Researcher: The target is a bacterial ABM domain-containing protein: MLAIILEFDVIPGKEDAFREAWKETTKYIHTNFGSLGSRLHRDENGRFIAYAQWPDHETYKKEHDWSEEGIKCRERMRATLKSEKVTVLHKLDVDIDLLE

The starting antibody Fv is: VH: QVQLVQSGAEVKKPGASVKVSCKASGYTLTKRAVNWVRQAPGQGLEWMGDIYFGDGNTQYDKKFQGRVTMTRDTSISTAYMELSRLRSDDTAVYYCARYAGSPPWGPPSLVWGQGTTVTVSS VL: DIQMTQSPSFLSASVGDRVTITCRASQGIDFWLAWYQQKPEKAPKRLIYAAHLLESGVPSRFSGSGSGTEFTLTISSLQPEDFATYYCQQTETTIWTFGQGTKLEIK

Computed backbone of the complex, before any changes:
Amino acid sequence: MLAIILEFDVIPGKEDAFREAWKETTKYIHTNFGSLGSRLHRDENGRFIAYAQWPDHETYKKEHDWSEEGIKCRERMRATLKSEKVTVLHKLDVDIDLLE
Amino acid sequence: QVQLVQSGAEVKKPGASVKVSCKASGYTLTKRAVNWVRQAPGQGLEWMGDIYFGDGNTQYDKKFQGRVTMTRDTSISTAYMELSRLRSDDTAVYYCARYAGSPPWGPPSLVWGQGTTVTVSS
Amino acid sequence: DIQMTQSPSFLSASVGDRVTITCRASQGIDFWLAWYQQKPEKAPKRLIYAAHLLESGVPSRFSGSGSGTEFTLTISSLQPEDFATYYCQQTETTIWTFGQGTKLEIK
Repeated sequence: MLAIILEFDVIPGKEDAFREAWKETTKYIHTNFGSLGSRLHRDENGRFIAYAQWPDHETYKKEHDWSEEGIKCRERMRATLKSEKVTVLHKLDVDIDLLE
Repeated sequence: QVQLVQSGAEVKKPGASVKVSCKASGYTLTKRAVNWVRQAPGQGLEWMGDIYFGDGNTQYDKKFQGRVTMTRDTSISTAYMELSRLRSDDTAVYYCARYAGSPPWGPPSLVWGQGTTVTVSS
Repeated sequence: DIQMTQSPSFLSASVGDRVTITCRASQGIDFWLAWYQQKPEKAPKRLIYAAHLLESGVPSRFSGSGSGTEFTLTISSLQPEDFATYYCQQTETTIWTFGQGTKLEIK
């Protein structure tokens, strides 16, 4: 199982629009591309950090076939960001899993 | 990485038809439209229509309604645009375009074919 | 149908100049606006989408702004390779609508 840690650099004042579009995009990815779930966080500096789980590296890195709906929700989310860059902070292979 | 490769240049007489192909390298991407855009010499970009690759549904710009037919063959990842009853003002470069597949957090990618020059000489 | 109008249609400028190209939509399109660069005998290249987001590999001298009905493309310091034709495109609907283009020529 692969865990991914991501940072989103949100335009000041667009945080609520980002949260809504992030939820829509994340649900689309889960339903259509087989991700195993995600959680959005704020760190001590107020940065948006997401944790995402995937079955494996191959499923994560695959060039997925996005529908028109999927492209629109992803672009709606990206429109709240300062740049197109979404930073992958870490790619982690889950070693020991004690979460219930 | 998806590339779109179009068929070669064509010279036609007025009243003929032309059929341009657009082949995607790699997988068949079924969830997206293939768009067709033309550009006459010295002119701007003119959207002609699209075809949804998955079900073959089309929409055409009113200017081309009745003269254009867009089709696809999913088994060879190829879209086609046919324009009938050609006139000299149909002389243009014809492009196909679509989104490539992408990873969940990778950059979006819009891919254009290299263009197909169609010359209609009287 | 949404109409897209660019201004100016021609622009003459020198290397190092700052230039601005505007695009107006006939109705509100929120942020659903893209900018393209096209060089002679080449396919168009998308530079900007969602009004302000630079495509990967596009130099930072390019920037986009605006929302609703009015949008701008700015090149902060022209380079020789920037002399081209520029198009805006609305993407709010499934129909692609381009502006008429702005030809940027060397002065």

Where do they meet?

Modeller: Heavy CDR3 reaches a hydrophobic pocket lined by target Leu6, Phe8, Ile29, Trp54 and Met77. Heavy CDR1 meets the loop around target Asp65, while the light chain covers the helix around target Glu75 and the loop beyond it. Structures and binding effects here are model predictions, so experiments could show something different.

Numbering runs sequentially along each chain, without an antibody scheme. Binder residues are marked heavy or light; the rest are the target's. Each design is compared with the baseline, the best so far.

Researcher: What does heavy Tyr99Ile/Pro104Leu do?

Modeller: It is predicted to weaken binding. In CDR3, heavy Leu104 adds contacts with Phe33 and Tyr60 and a backbone hydrogen bond to Arg74. But heavy Ile99 loses the tyrosine's contact with Ile71, and hydrogen bonds to Trp66 and Glu84 disappear elsewhere. Those losses may outweigh the fuller pocket.

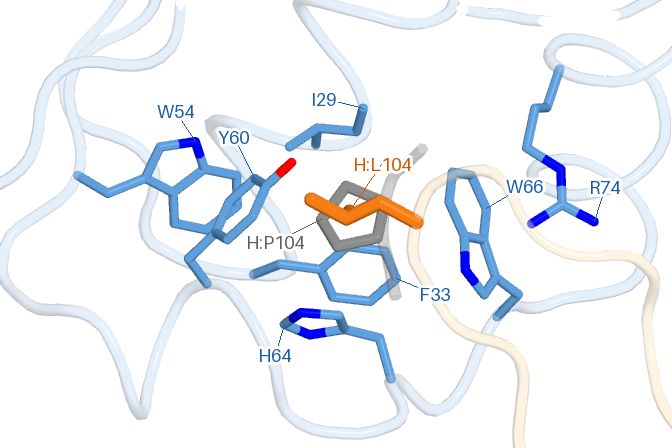
Heavy Pro104Leu near target Ile29, Phe33 and Tyr60, with the old side chain gray, the new one orange and target residues blue. Here and below, any dashes link polar atoms that lie close in one sampled model; the text counts only contacts that most of the models share.

Researcher: And heavy Leu29Met/Ser102Thr with light Leu54Val/Ser56Gly?

Modeller: Predicted binding is about the same, so the baseline stays. Heavy Met29 still rests against Asp65, and heavy Thr102 keeps a hydroxyl for bonding to Trp66 and Arg74. In light CDR2, position 54 still grazes Glu84, and 56 bonds to it through the backbone, which glycine can also do.

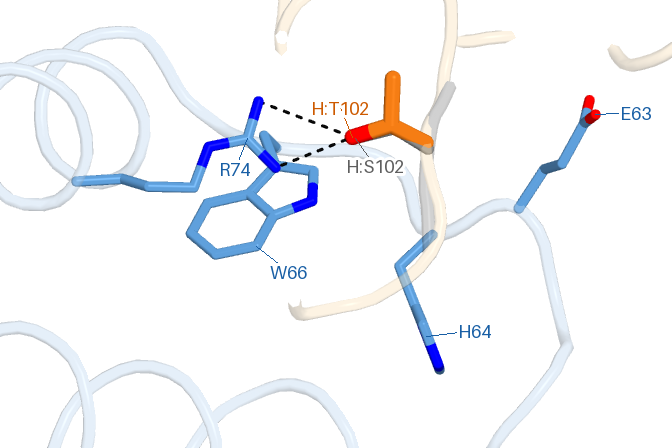
Heavy Ser102Thr beside target His64, Trp66 and Arg74.

Researcher: What about heavy Thr30Asp/Arg32Gly/Ser102Lys with light Thr91Asp?

Modeller: This design is much less likely to bind, by the model. It has no reliable placement, so its contacts are unknown. Possible causes include putting an acid beside Asp65, removing heavy Arg32's salt bridge to that residue, and crowding a long lysine against His64 and Trp66.

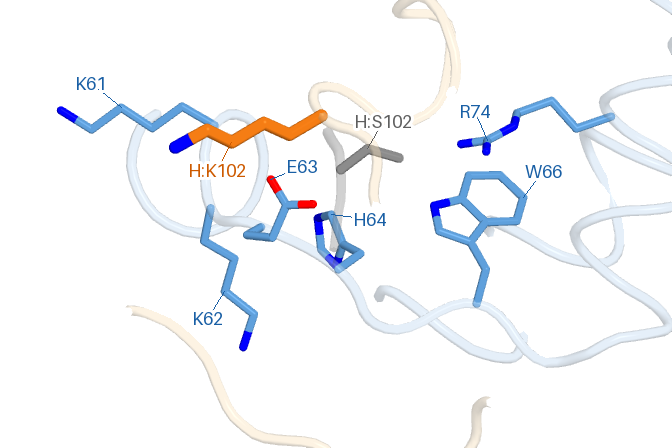
Heavy Ser102Lys with target Glu63, His64 and Trp66.

Researcher: Heavy Lys31His alone?

Modeller: That is predicted to weaken binding. The CDR1 lysine lies along Asp65 and Ser67, its backbone bonded to Asp65. The histidine variant cannot be placed with confidence; perhaps a shorter, mostly neutral ring suits this acidic loop less than a flexible, positive side chain.

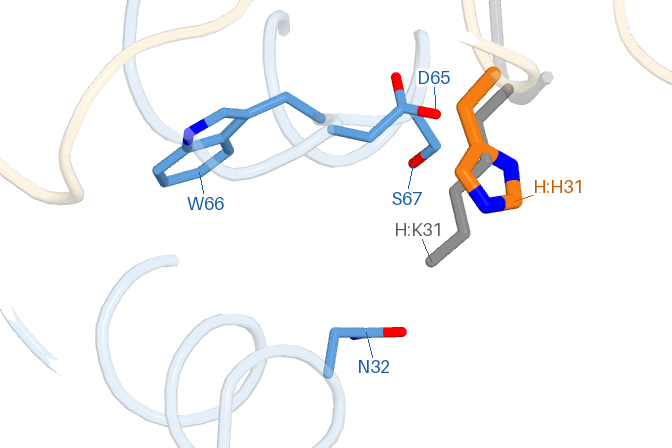
Heavy Lys31His with target Asp65 and Ser67.

Researcher: And next door, heavy Arg32Gln?

Modeller: It is predicted to strengthen binding and becomes the baseline. Glutamine keeps the hydrogen bond to Trp66's backbone but gives up the Asp65 salt bridge and packing against Trp66 and Ile71. Heavy Tyr27 gains a hydrogen bond to Glu63. These contacts don't fully explain the gain, though a salt bridge may barely repay the cost of taking its charges out of water.

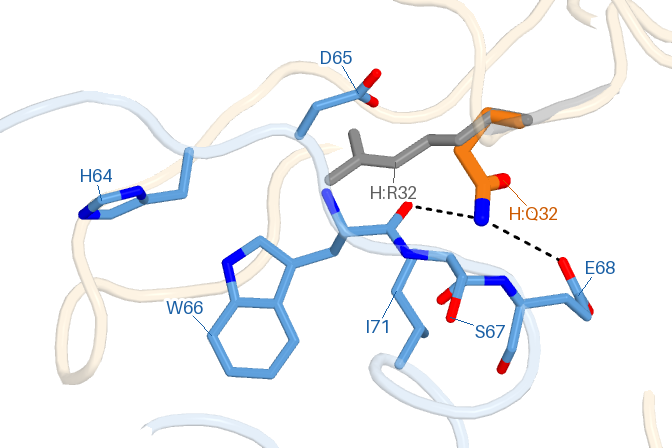
Heavy Arg32Gln near target Asp65, Trp66 and Ile71.

Researcher: How does heavy Lys31Arg with light Trp32Ala fare?

Modeller: The model finds it about as likely to bind, and it isn't kept. Heavy Arg31 adds hydrogen bonds to target Asn32 and Asp65's backbone, while light Ala32 loses the tryptophan's contacts with Lys72 and Glu75. A gain and a loss may cancel.

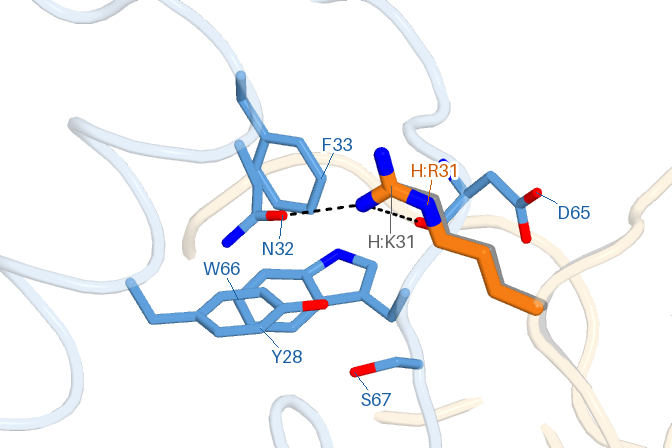
Heavy Lys31Arg near target Asn32, Asp65 and Ser67.

Researcher: Heavy Arg98Asn/Tyr99Phe/Pro103Arg with light Tyr49Lys?

Modeller: Binding is predicted to weaken sharply, and the arrangement of the complex becomes uncertain. In the baseline, heavy Tyr99 meets Ile71, heavy Pro103 meets Glu63, and light Tyr49, in the framework, bonds to Glu84. Heavy Arg98 has no lasting target contact but might support CDR3's shape. No single edit can be blamed.

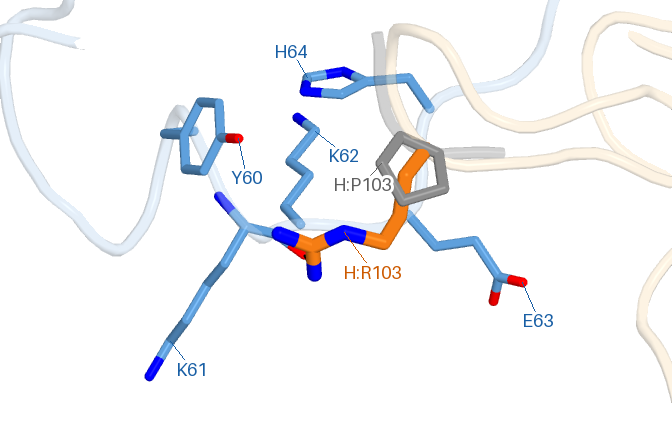
Heavy Pro103Arg with target Tyr60 through His64.

Researcher: What happens with heavy Gly106Asn?

Modeller: By the model, it is less likely to bind. The glycine's backbone hydrogen bond to Arg78 goes, and asparagine only brushes Arg74. Heavy Pro104 also loses Ile29, despite new contacts elsewhere with Glu63 and Ile71. Glycine may permit a turn that seats the loop tip.

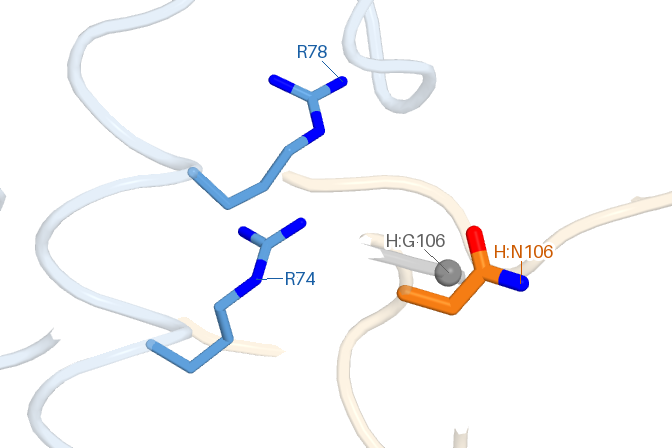
Heavy Gly106Asn beside target Arg74 and Arg78.

Researcher: And heavy Leu29Arg/Pro103Glu?

Modeller: The pair is predicted to weaken binding. Heavy Arg29 stays against Asp65 and adds a salt bridge to Glu63. However, heavy Glu103 loses the proline's contact with Glu63, and heavy Ser102 loses its side-chain bond to Trp66. An acid may be unwelcome beside this acidic loop.

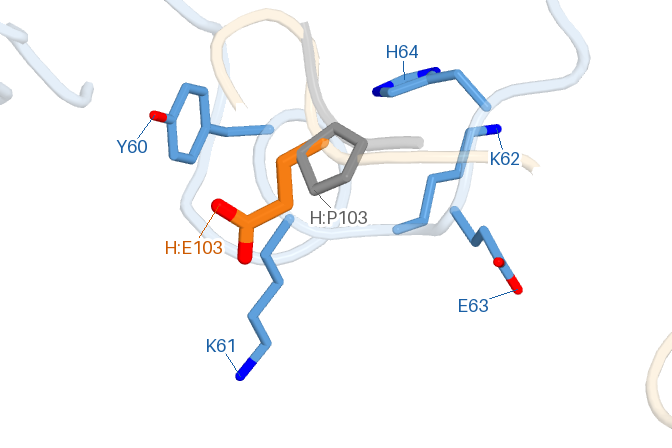
Heavy Pro103Glu near target Tyr60, Lys61 and Glu63.

Researcher: What about heavy Gly101His/Pro103Tyr/Pro104Tyr with light Trp32Tyr?

Modeller: Weaker binding is predicted. Heavy His101 bonds to Asp65, heavy Tyr103 bonds to Glu63, and heavy Tyr104 trades His64 for Leu6 and Tyr60. Yet heavy Trp105 loses Ile29, heavy Leu29 loses Asp65, heavy Ser102 loses its backbone bond to Trp66, and light Tyr32 misses Glu75. The added rings may win contacts by displacing their neighbours.

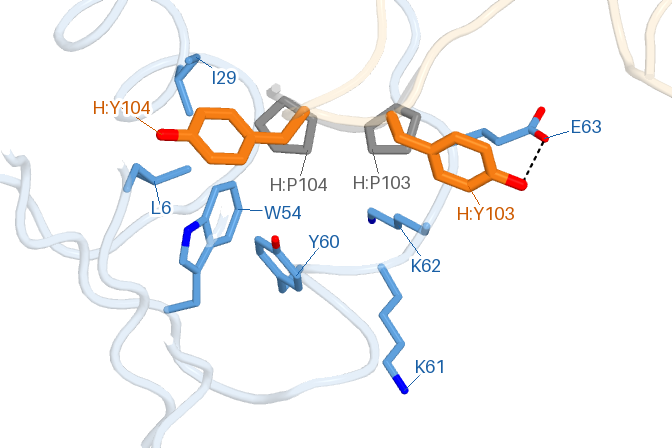
Heavy Pro103Tyr/Pro104Tyr with target Leu6, Ile29, Trp54 and Glu63.

Researcher: Heavy Pro103Asn by itself?

Modeller: The model makes it far less likely to bind, with no dependable bound structure. The proline's contact with Glu63 seems too modest to explain that. Its ring restricts the backbone, so it may hold CDR3 in shape, which fits the setbacks in the other designs that replace it.

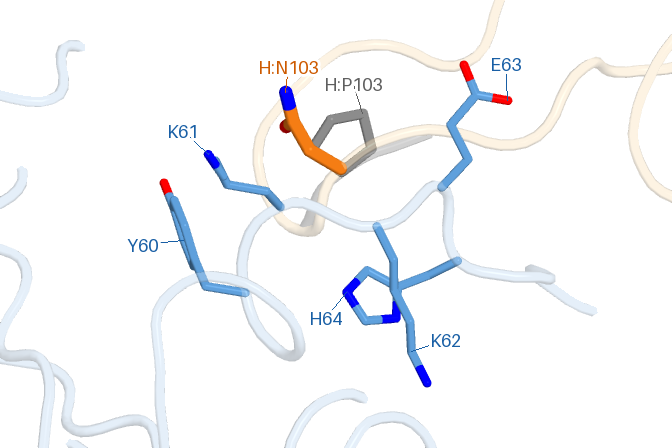
Heavy Pro103Asn with target Lys62, Glu63 and His64.

Researcher: And heavy Ser102Ala?

Modeller: Predicted binding hardly changes, and the baseline stands. Alanine drops the hydroxyl's bonds to Trp66 and Arg74 but keeps the backbone bonds to His64 and Trp66, while heavy Thr30 gains a bond to Asp65. The hydroxyl appears dispensable.

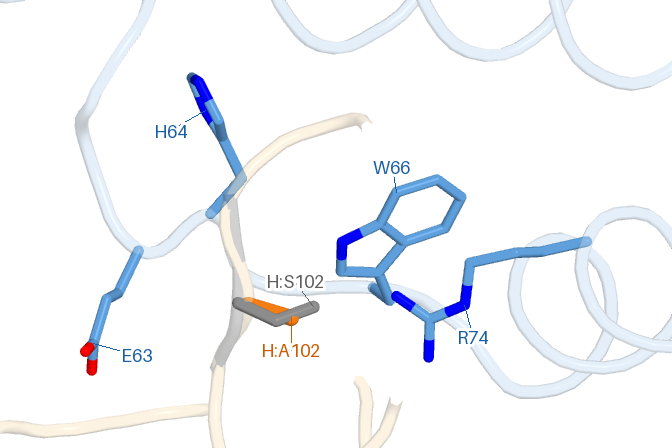
Heavy Ser102Ala beside target His64, Trp66 and Arg74.

Researcher: What does heavy Pro104Val/Pro108Ile do?

Modeller: This design is more likely to bind, by the model, and both edits carry forward. Heavy Val104 keeps Ile29 and Trp54, loses His64 and adds a backbone bond to Arg74. Heavy Ile108 lies against Trp66, Ile71 and Arg74, whereas proline met Arg78. Heavy Ser102's side-chain bonds disappear. Branched hydrophobic side chains may fit these surfaces better, though neither edit is tested alone.

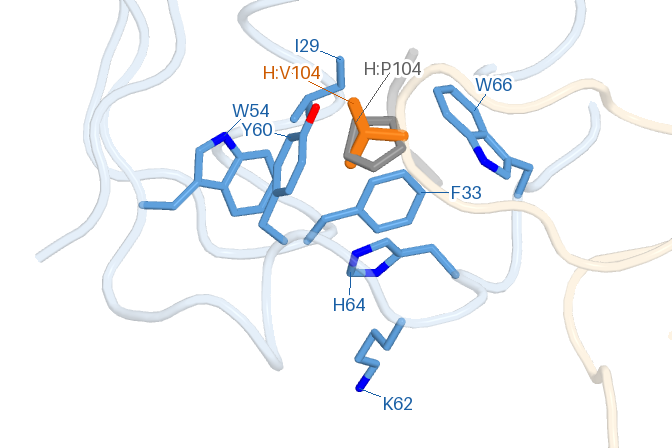
Heavy Pro104Val near target Ile29, Trp54 and His64.

Researcher: How about light Phe31Glu?

Modeller: It is predicted to weaken binding greatly. The CDR1 phenylalanine covers Arg76 and Ala79 on the helix, and the variant has no trustworthy placement. Glutamate removes that nonpolar cover and may be repelled by nearby Glu75.

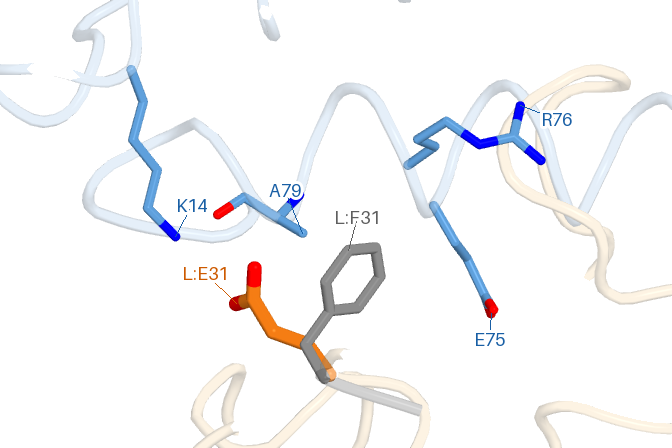
Light Phe31Glu, overlaid on the baseline's pose, near target Glu75, Arg76 and Ala79.

Researcher: And heavy Leu29Ser/Gly101Arg/Ser102Ala with light Thr93Ser?

Modeller: Together they are predicted to strengthen binding, giving a new baseline. Heavy Ser29 replaces packing against Asp65 with a hydrogen bond. Heavy Arg101 extends along Glu63, His64 and Asp65, where glycine made little contact. Heavy Ala102 keeps its backbone bonds, and light position 93 stays off the target. Backbone bonds from heavy Lys31 to Asp65 and heavy Trp105 to Arg78 are lost, and light Glu55 is again close to the like-charged Glu84. A better match to the acidic loop may outweigh these costs, but the credit belongs to the set.

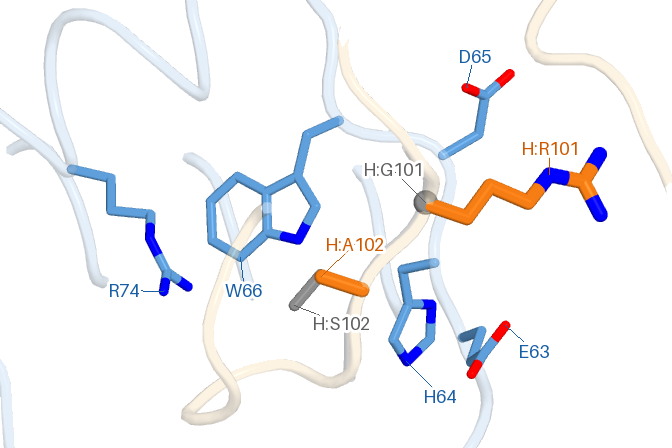
Heavy Gly101Arg/Ser102Ala beside target Glu63 through Trp66.

Researcher: What about heavy Pro107Tyr/Ile108Tyr?

Modeller: Much weaker binding is predicted. Heavy Tyr107 makes fuller contact with Glu84, and heavy Tyr108 bonds to Glu75 but loses Trp66. Heavy Thr30's backbone bond to Asp65 also goes. The contacts don't explain so large a drop; two bulky rings might strain the loop.

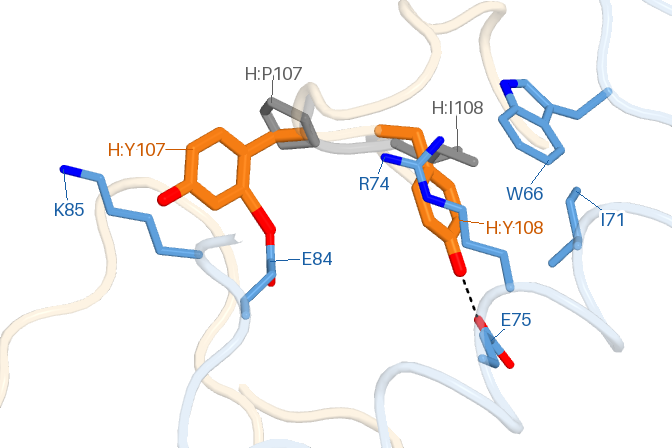
Heavy Pro107Tyr/Ile108Tyr near target Trp66, Glu75 and Glu84.

Researcher: And heavy Phe53Leu?

Modeller: It leaves predicted binding essentially unchanged and isn't kept. Neither side chain at this CDR2 position makes lasting target contact. Elsewhere, heavy Arg101 gains a bond to Glu63's backbone while heavy Thr30 loses its backbone bond to Asp65.

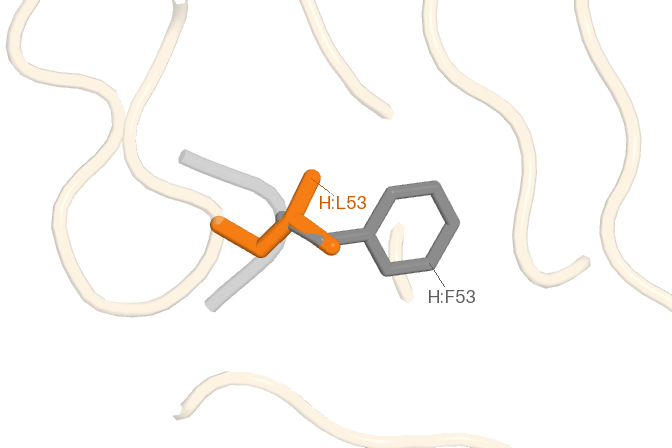
Heavy Phe53Leu, with no target residue close enough to draw.

Researcher: Which design is best overall?

Modeller: The one carrying heavy Leu29Ser/Arg32Gln/Gly101Arg/Ser102Ala/Pro104Val/Pro108Ile and light Thr93Ser. By the model, it is far more likely to bind than the start, and its interface is predicted with confidence. Its sequence is: VH: QVQLVQSGAEVKKPGASVKVSCKASGYTSTKQAVNWVRQAPGQGLEWMGDIYFGDGNTQYDKKFQGRVTMTRDTSISTAYMELSRLRSDDTAVYYCARYARAPVWGPISLVWGQGTTVTVSS VL: DIQMTQSPSFLSASVGDRVTITCRASQGIDFWLAWYQQKPEKAPKRLIYAAHLLESGVPSRFSGSGSGTEFTLTISSLQPEDFATYYCQQTESTIWTFGQGTKLEIK

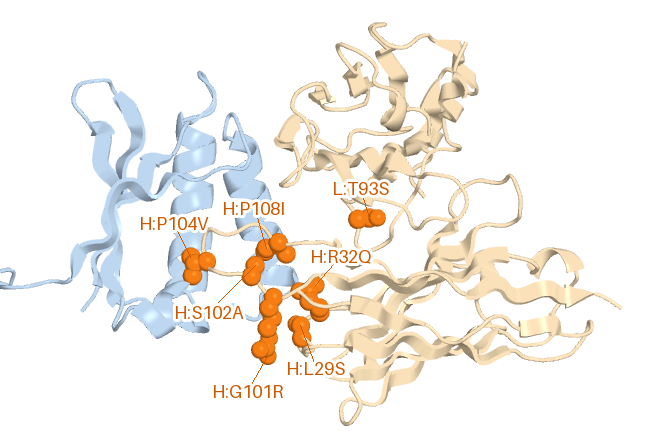
The final complex, with the target pale blue, the binder pale orange and side chains that differ from the start as orange spheres.

Researcher: What does this target want from a binder?

Modeller: The predictions favor a hydrophobic heavy CDR3 tip. Heavy Trp105 sits among Leu6, Phe8, Ile29 and Met77, supported by the pairing of heavy Val104 against Trp54 and heavy Ile108 against Trp66 and Ile71. They favor keeping heavy Pro103 and heavy Gly106, probably for loop shape, and a small residue at heavy 102, whose backbone bonds to His64 and Trp66.

Along the acidic loop, the favored designs use polar or positive side chains: serine at heavy 29 together with arginine at heavy 101, lysine or possibly arginine at heavy 31, and glutamine at heavy 32. Against the helix, they keep aromatic rings at heavy 99 and light 31, 32 and 49, with the clearest evidence for light Phe31.

The predictions argue against an acid at light 31, histidine at heavy 31, replacing heavy Pro103, and loading heavy CDR3 with several extra rings. Added contacts seem to help only when the loop still fits.